This walk-through follows a nanobody (VHH) against the dinitrogenase iron-molybdenum cofactor biosynthesis domain-containing protein from Synergistota. Every structure here, and every gain, loss or tie, was computed; none was measured at the bench. Residues are numbered sequentially along each chain shown.

Target: MKKAAVALDGGVVSEHFGRTREFLFVTIEDGKETKRELLAPPGGEHVPGLFPNWVKSMGADTVVAGGMGAQAKNLFRSFGIEICTVPPMDAESAVKALLSGSLESVDKECDHGHGRTCGK
Starting nanobody: QVQLVESGGGLVQPGGSLRLSCAASGFTISDLYMGWYRQAPGKQRELVARFKLGGPAYYADSVKGRFTISGDNAKNTVYLQMNSLKPEDTAVYYCNALNLRVVSPSGTNNYWGQGTQVTVSS

Predicted complex (target, then binder):
Amino acid sequence: MKKAAVALDGGVVSEHFGRTREFLFVTIEDGKETKRELLAPPGGEHVPGLFPNWVKSMGADTVVAGGMGAQAKNLFRSFGIEICTVPPMDAESAVKALLSGSLESVDKECDHGHGRTCGK
Amino acid sequence: QVQLVESGGGLVQPGGSLRLSCAASGFTISDLYMGWYRQAPGKQRELVARFKLGGPAYYADSVKGRFTISGDNAKNTVYLQMNSLKPEDTAVYYCNALNLRVVSPSGTNNYWGQGTQVTVSS
Repeated sequence: MKKAAVALDGGVVSEHFGRTREFLFVTIEDGKETKRELLAPPGGEHVPGLFPNWVKSMGADTVVAGGMGAQAKNLFRSFGIEICTVPPMDAESAVKALLSGSLESVDKECDHGHGRTCGK
Repeated sequence: QVQLVESGGGLVQPGGSLRLSCAASGFTISDLYMGWYRQAPGKQRELVARFKLGGPAYYADSVKGRFTISGDNAKNTVYLQMNSLKPEDTAVYYCNALNLRVVSPSGTNNYWGQGTQVTVSS
């Protein structure tokens, strides 16, 4: 059983993880989606690490976003949560690509655009 | 039964404006993500704008600052205001409703209108 957290703004994968207003949590078993929850993250004041800790508490193995700051990346790495960086795409398209094993992370740390398949 | 009916397309000169309408029935537009896609001949359908009424909107880079998505709950209608139109905006425009709370494939979570033609030429 795997769980992915997809950060969304306006129904599209969010370009700014820390400003995300909704997350779609998708539970995957044997390559099939068995559950989803569309949730607002903890609100209120800007607390360092709030969103990454909340995503961890929800049991996600993978987080999908268009971009995030170094602090959030460091926290996810320390939690063992895979970071999947994708261009803006419709939420349902991102879920379908996750399920089919075709969602590729665009690693911005290398100018050569090396991609890796997410959720494996 | 969900239905989406687009209107307001037509022929317009470059620099002109059009307002597309999408009349929805079978659901309340504030409950779903509403959006506009377009498809030019020989191209893939692309997302132009999407929002949930009352929330922030997404726009494709090619239309930012020129197009505005909006909605009217009383009329259950979504709009796309298209300003400063260019020849490259020529396409069939489709209204779309997306229910992100439905687990695919157990139910239909994506609904499409029939489309309305927008042609920008001098």

The starting design sat across a glycine-containing loop, neighboring strands and a helix of the target. From CDR1, binder Tyr33 packed on target Gly10 and Gly11 and hydrogen-bonded to Glu22. In CDR2, binder Arg50 formed a salt bridge with target Asp90, while Pro56 packed on Arg21 and Tyr58 on Val12 and Pro88. In CDR3, binder Leu98 and Leu100 packed on target Glu92 and Ala91, Val103 lay against Glu33, Lys35 and Arg36, and Asn109 hydrogen-bonded to Glu92. This design was the first parent sequence.

## Variant 1: Phe51Leu + Tyr58Arg + Arg101Lys

This variant was inferior by the score, so the parent sequence stayed as it was. In the parent, CDR2 Tyr58 packed on target Val12 and Pro88, CDR3 Arg101 packed on Leu38, and CDR2 Phe51 made only slight contact with Gly10. The variant had no reliable predicted placement, so its new contacts could not be read. Replacing aromatic Tyr58 with a charged arginine may have suited the nonpolar Val12 and Pro88 poorly, but the three mutations were not separated.

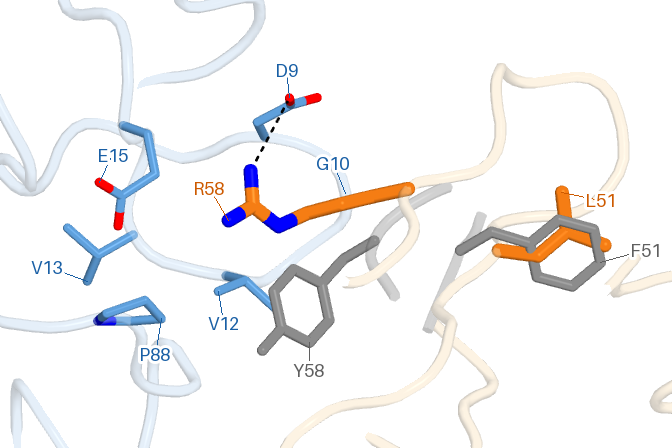
Close-up of Tyr58Arg and Phe51Leu, with the old side chains in gray, the new ones in orange, and target residues including Gly10, Val12 and Pro88 in blue. Each close-up shows one of several predicted models, with close polar atoms joined by dashes; the text goes by what most predictions agree on, which may be fewer bonds.

## Variant 2: Arg50Ser + Val102Gln

Predicted binding was weaker, and neither mutation was kept. CDR2 Arg50 had packed on target Gly10 and Gly11 and paired with the negative charge of Asp90; CDR3 Val102 had used its backbone to hydrogen-bond to Arg36. The model gave no trustworthy pose for the variant. Serine is short and uncharged, so losing the salt bridge is a plausible cause, though Val102Gln may have contributed.

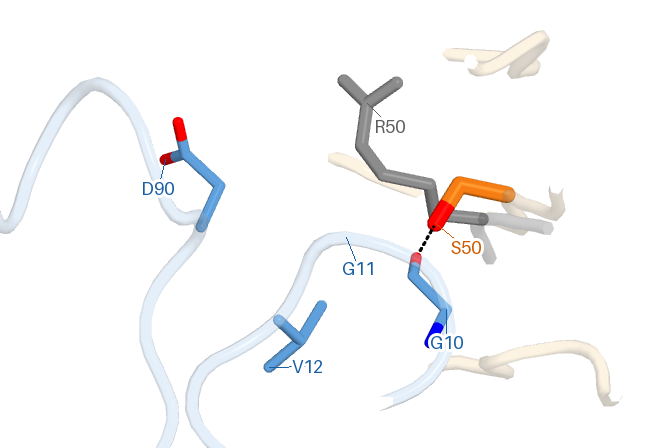
Close-up of Arg50Ser, with target residues Gly10, Gly11, Val12 and Asp90.

## Variant 3: Gly55Arg + Pro56Gly + Ala57His

The predicted affinity increased, and all three CDR2 mutations entered the parent sequence. Gly55 and Ala57 had made no steady contact, whereas Pro56 had packed on target Arg21. Afterwards, Arg55 packed on Glu22, formed a salt bridge with it, and shared a backbone-to-backbone hydrogen bond with Gly10. Gly56 and His57 touched the target only lightly. Binder Lys52 also gained a salt bridge with Glu22, while Arg50 lost its packing on Gly10. The new positive charge facing Glu22 probably helped, but the mutations were tested only together.

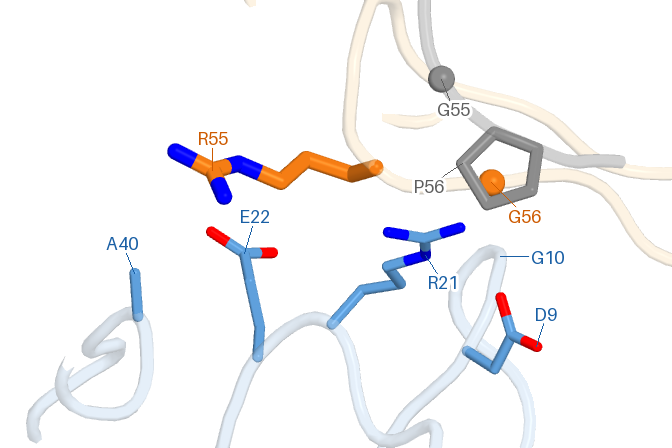
Close-up of Gly55Arg and Pro56Gly, with target residues Asp9, Gly10, Arg21, Glu22 and Ala40.

## Variant 4: Leu98Asp + Asn109Arg

This variant scored far below the parent sequence, which was retained. Both CDR3 positions faced target Glu92: Leu98 packed on it and Asn109 hydrogen-bonded to it. No dependable arrangement was predicted after the change. Aspartate would place a negative charge near another negative charge, a likely source of repulsion. Arg109 carries the opposite charge, yet its own effect could not be isolated.

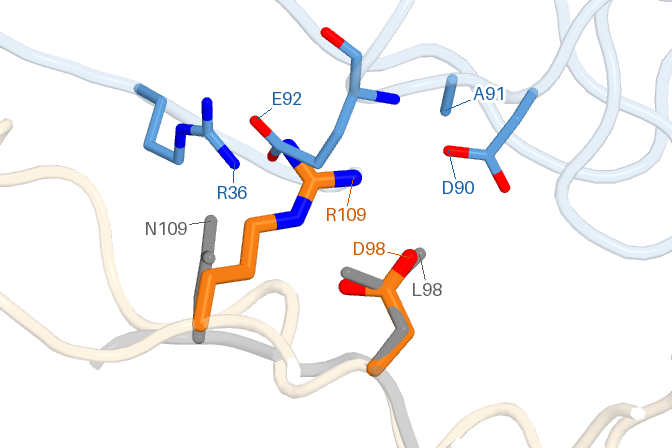
Close-up of Asn109Arg and Leu98Asp, the variant laid onto the earlier design's pose, with target residues Arg36, Asp90, Ala91 and Glu92.

## Variant 5: Tyr33Leu + Phe51Leu

The pair was expected to hurt binding badly, and the parent sequence did not change. CDR1 Tyr33 had packed on target Gly10 and Gly11 and hydrogen-bonded to Glu22; Phe51 had only grazed Gly10. The variant's pose was too uncertain to interpret. Leucine has neither an aromatic ring nor a hydroxyl, so it could not reproduce Tyr33's two roles. That is a reasonable explanation, although Phe51Leu was present too.

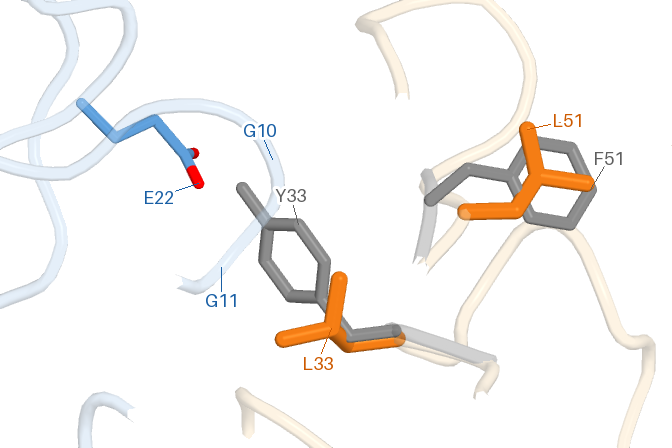
Close-up of Tyr33Leu and Phe51Leu, the variant laid onto the earlier design's pose, with target residues Gly10, Gly11 and Glu22.

## Variant 6: Val103Tyr

This single mutation was superior by the score and joined the parent sequence. In CDR3, Val103 had packed on target Glu33, Lys35 and Arg36; Tyr103 packed on Glu33 and Arg36. The gain belonged to this mutation, but the contacts did not explain it, since the set of neighbors became slightly smaller. Tyrosine's larger aromatic surface might have helped.

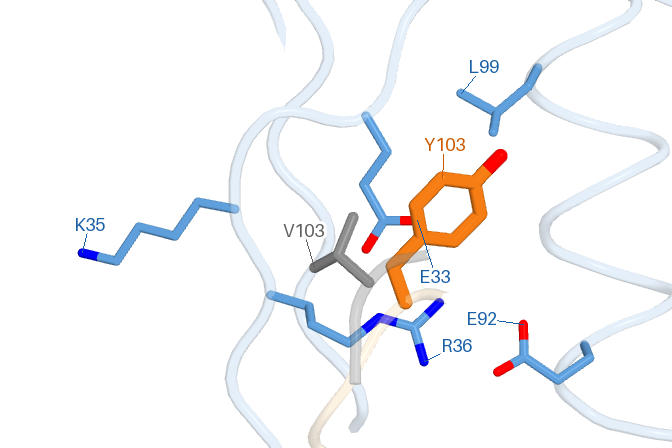
Close-up of Val103Tyr, with target residues Glu33, Lys35, Arg36, Glu92 and Leu99.

## Variant 7: Val102Thr

Predicted affinity decreased sharply, so Val102 remained in the parent sequence. This CDR3 side chain had brushed target Arg36 and Glu92; Thr102 brushed only Arg36. Threonine is close to valine in size but adds a hydroxyl. Such a small change in contact did not account for so large a fall, and the cause stayed open.

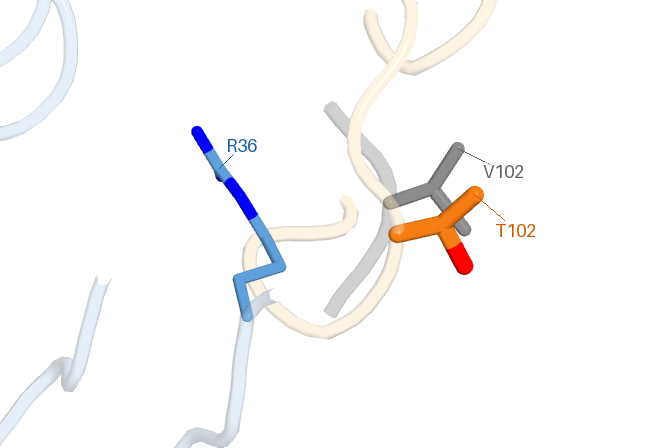
Close-up of Val102Thr, with target residue Arg36.

## Variant 8: Asn110Pro

The variant scored far below the parent sequence, and Asn110 was kept. Neither Asn110 nor Pro110, late in CDR3, made steady contact with the target. Elsewhere, binder Val102 gained a backbone hydrogen bond to target Arg36, while Asn109 lost its hydrogen bond to Glu92. With one such bond gained and another lost, the contacts did not explain the size of the drop.

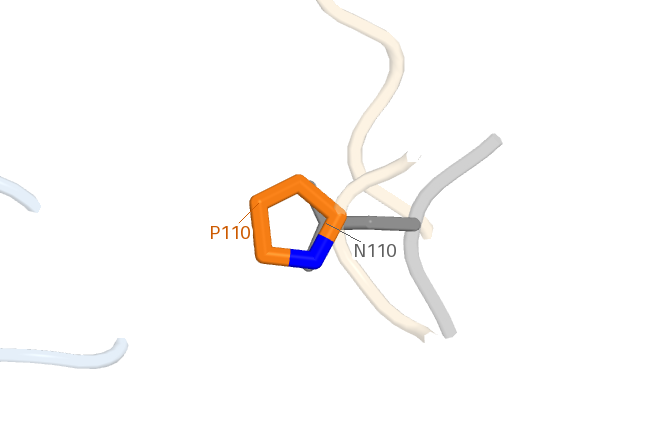
Close-up of Asn110Pro, where no target residue is close enough to be drawn.

## Variant 9: Tyr33Ser + Arg55Asn + Gly56Tyr

Predicted binding was much weaker, and none of the three was carried forward. Tyr33 had packed on target Gly10, Gly11 and Glu22 and hydrogen-bonded to Glu22; Ser33 hydrogen-bonded only to the backbone of Gly10. Arg55's salt bridge with Glu22 gave way to a hydrogen bond from Asn55 to Arg21. Tyr56 did pack on Asp9 and Gly10, but Arg50 lost its salt bridge with Asp90 and Asn109 its hydrogen bond to Glu92. Losing aromatic packing and charge pairing together offers a plausible reason, without assigning blame to one mutation.

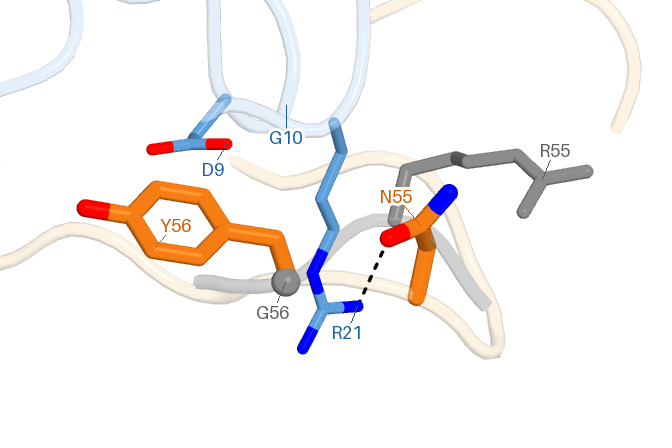
Close-up of Arg55Asn and Gly56Tyr, the old binder laid onto the new pose, with target residues Asp9, Gly10 and Arg21.

## Variant 10: Arg55Gly + Gly56Pro + Ser106Gly

This variant was far inferior by the score, leaving the parent sequence intact. It restored the starting residues at CDR2 positions 55 and 56 and also altered CDR3 Ser106, which had no steady target contact. The resulting pose was not reliable. Glycine could not supply Arg55's positive charge opposite target Glu22, which may explain part of the loss; the role of Ser106Gly remained unresolved.

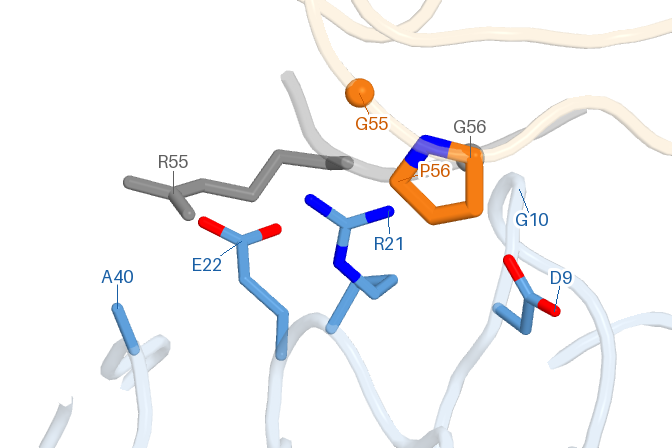
Close-up of Arg55Gly and Gly56Pro, the variant laid onto the earlier design's pose, with target residues Asp9, Gly10, Arg21, Glu22 and Ala40.

## Variant 11: Val102Thr + Asn110Pro

Together, these mutations raised the predicted affinity by a large margin, and both entered the parent sequence. Each had been strongly unfavorable alone, so the benefit belonged to the combination. Thr102 still only skimmed target Arg36, and Pro110 lightly touched Glu92. Binder Arg50 now packed on Gly11 and hydrogen-bonded to its backbone, and Tyr37 hydrogen-bonded to Glu92. Against that, Arg50 lost its salt bridge with Asp90, Leu100 its packing on Glu92, and Tyr103 its packing on Glu33. This mixed exchange did not explain the reversal.

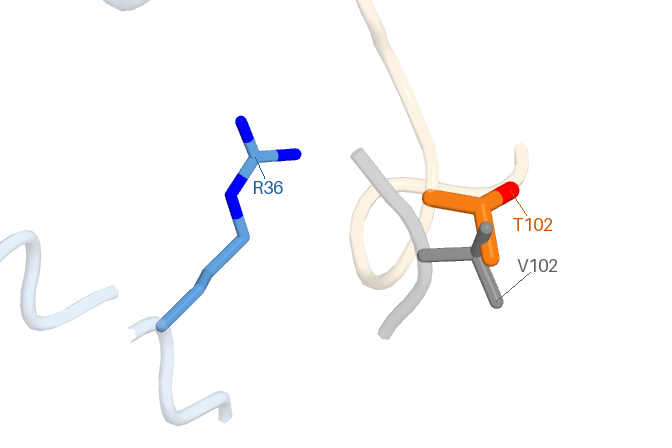
Close-up of Val102Thr, with target residue Arg36.

## Variant 12: Leu100Tyr

This mutation was expected to hurt binding substantially, and Leu100 was retained. In CDR3, Leu100 had packed on target Leu24, Leu38 and Ala91, while its backbone hydrogen-bonded to Arg36. No secure placement was predicted for the tyrosine version. The bulkier side chain and its polar hydroxyl probably suited these nonpolar neighbors less well than leucine.

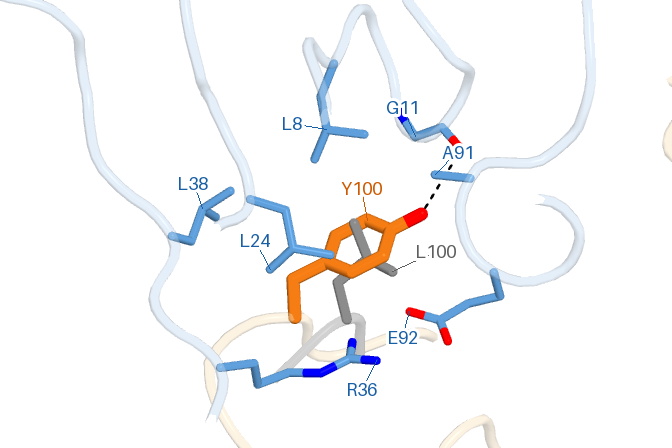
Close-up of Leu100Tyr, with target residues including Leu24, Arg36, Leu38 and Ala91.

## Variant 13: Tyr33Trp + Arg55Tyr + Leu100Tyr

The triple variant scored far below the parent sequence and was set aside. It removed Tyr33's hydrogen bond to target Glu22, Arg55's salt bridge with that same residue, and Leu100's nonpolar side chain. The predicted pose was again unreliable. Leu100Tyr had already been strongly unfavorable alone, so it could account for much of the drop; the effects of Trp33 and Tyr55 were therefore hidden.

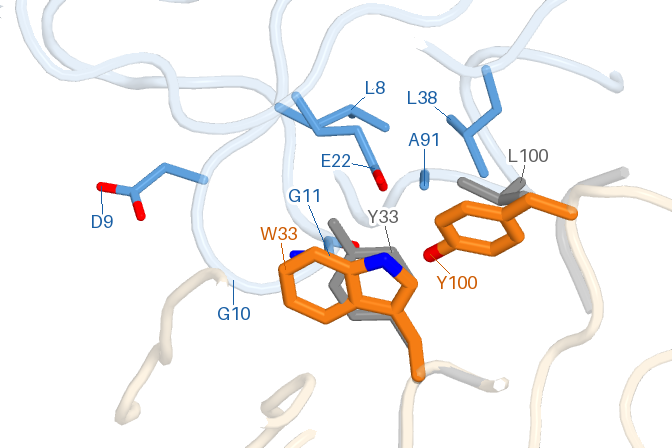
Close-up of Leu100Tyr and Tyr33Trp, the variant laid onto the earlier design's pose, with target residues including Gly10, Gly11, Glu22, Leu38 and Ala91.

## Variant 14: Arg55Lys + Tyr58Phe + Tyr103Ser

Predicted affinity fell steeply, and the parent sequence stood. Lys55 kept the backbone pairing with target Gly10 and packing on Glu22, but not the salt bridge. Phe58 packed on Val12 and Pro88, where Tyr58 had packed on Gly10 and Val12. Ser103 lost Tyr103's packing on Glu92 and Val95 and its backbone hydrogen bond to Arg36. Arg50 also exchanged a salt bridge with Glu92 for one with Asp90. Serine's small side chain offered little packing surface, a likely contributor within this unseparated set.

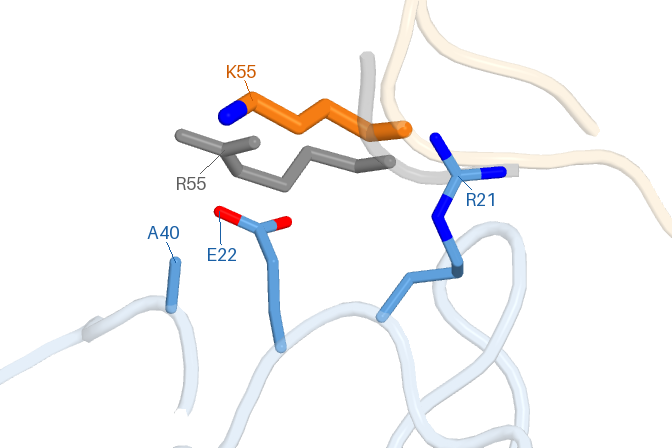
Close-up of Arg55Lys, with target residues Arg21, Glu22 and Ala40.

## Variant 15: Tyr33Phe + Leu98Arg + Leu100Phe

By the score, this variant was far inferior, and no mutation was adopted. Tyr33 had hydrogen-bonded to target Glu22, Leu98 had packed on Glu92, and Leu100 had packed on Leu24, Leu38 and Ala91. The new pose could not be trusted. Phenylalanine lacks the hydroxyl needed for Tyr33's bond, one possible cause. Arg98's charge opposite Glu92 did not rescue the combination.

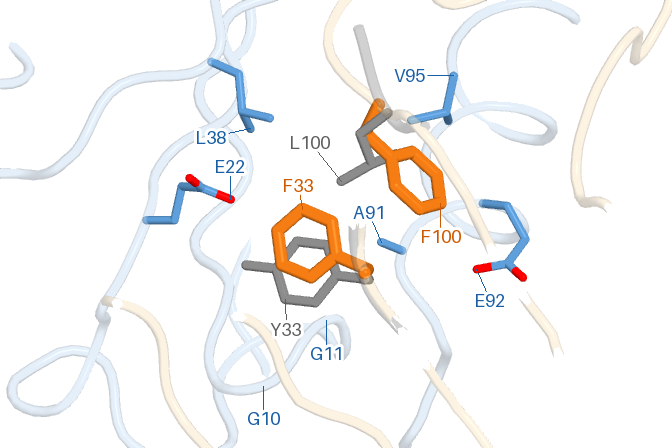
Close-up of Leu100Phe and Tyr33Phe, the variant laid onto the earlier design's pose, with target residues including Gly10, Glu22, Leu38 and Ala91.

## Variant 16: Tyr58Leu + Leu100Ser

Predicted binding was much weaker, so both parent residues stayed. Tyr58 had packed on target Gly10 and Val12, and Leu100 on Leu24, Leu38 and Ala91. The model offered no firm pose. Serine is small and polar, so it probably filled the nonpolar site around Leu100 poorly; losing Tyr58's aromatic ring may also have mattered.

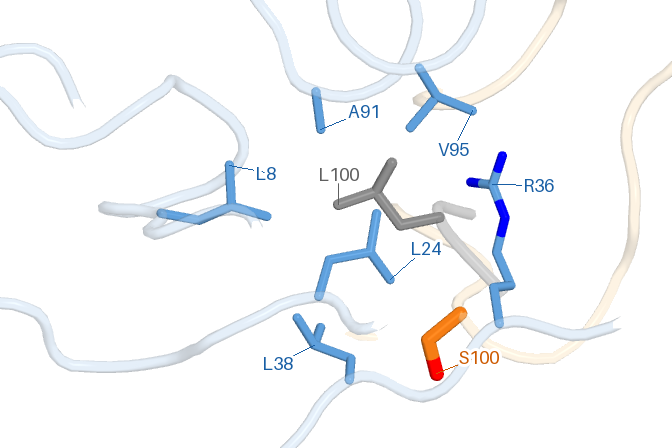
Close-up of Leu100Ser, with target residues including Leu24, Arg36, Leu38, Ala91 and Val95.

## Variant 17: Arg55Gln + His57Asn + Leu98Asn

This variant also scored far below the parent sequence, which remained unchanged. Arg55 had formed a salt bridge with target Glu22, Leu98 had packed on Glu92, and His57 had made only light contact with Asp9 and Gly10. No reliable pose emerged. Glutamine is polar but uncharged, so it could not restore the salt bridge; that may have contributed, alongside the other two changes.

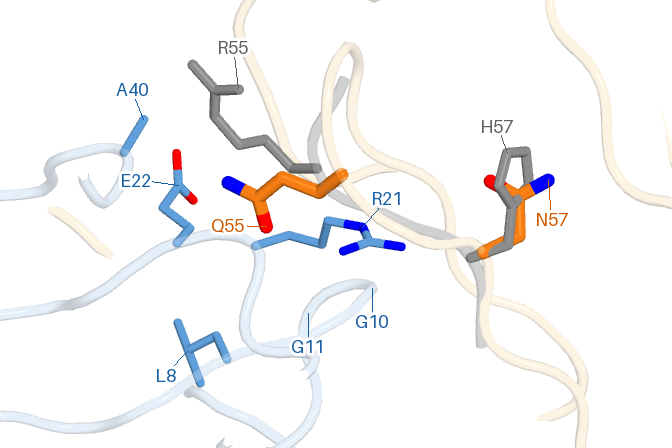
Close-up of Arg55Gln and His57Asn, the variant laid onto the earlier design's pose, with target residues including Gly10, Arg21, Glu22 and Ala40.

## The final design

The best design overall was the Val102Thr + Asn110Pro variant, which also carried Gly55Arg, Pro56Gly, Ala57His and Val103Tyr. It scored far above the starting design, with a confidently predicted interface.

Final nanobody: QVQLVESGGGLVQPGGSLRLSCAASGFTISDLYMGWYRQAPGKQRELVARFKLGRGHYYADSVKGRFTISGDNAKNTVYLQMNSLKPEDTAVYYCNALNLRTYSPSGTNPYWGQGTQVTVSS

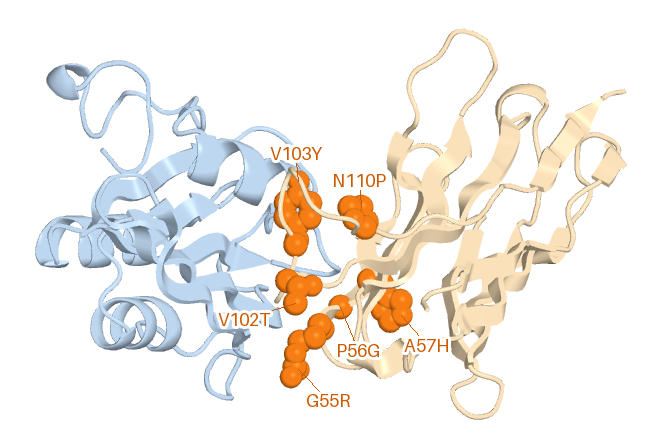
The whole final complex, with the target in pale blue, the binder in pale orange, and the side chains that differ from the start as orange spheres.

## What this target asks of a binder

The predictions favored positive charge facing target Glu22. Arg55 and Lys52 supplied it, and every replacement of Arg55 tried, including lysine, accompanied a large loss, though always alongside other mutations. Arg50 likewise suited the acidic Asp90 and Glu92.

Position 33 favored tyrosine, which combined packing on Gly10 and Gly11 with a hydrogen bond to Glu22. Leucine, serine, tryptophan and phenylalanine all appeared in losing combinations. Tyr58 also seemed worth keeping for its packing near Val12, but its replacements were never tested alone.

Position 100 called for leucine against Leu24, Leu38 and Ala91. Tyrosine failed there alone; phenylalanine and serine failed in company. At position 98, leucine was favored over aspartate, arginine and asparagine, again with the doubt that comes from combined mutations. Tyrosine at 103 improved on valine by itself, for reasons the contacts left unclear.

Finally, Thr102 and Pro110 were favored only as a pair. The predictions therefore advise against splitting them, removing charge near Glu22, or placing polar or bulkier side chains at position 100.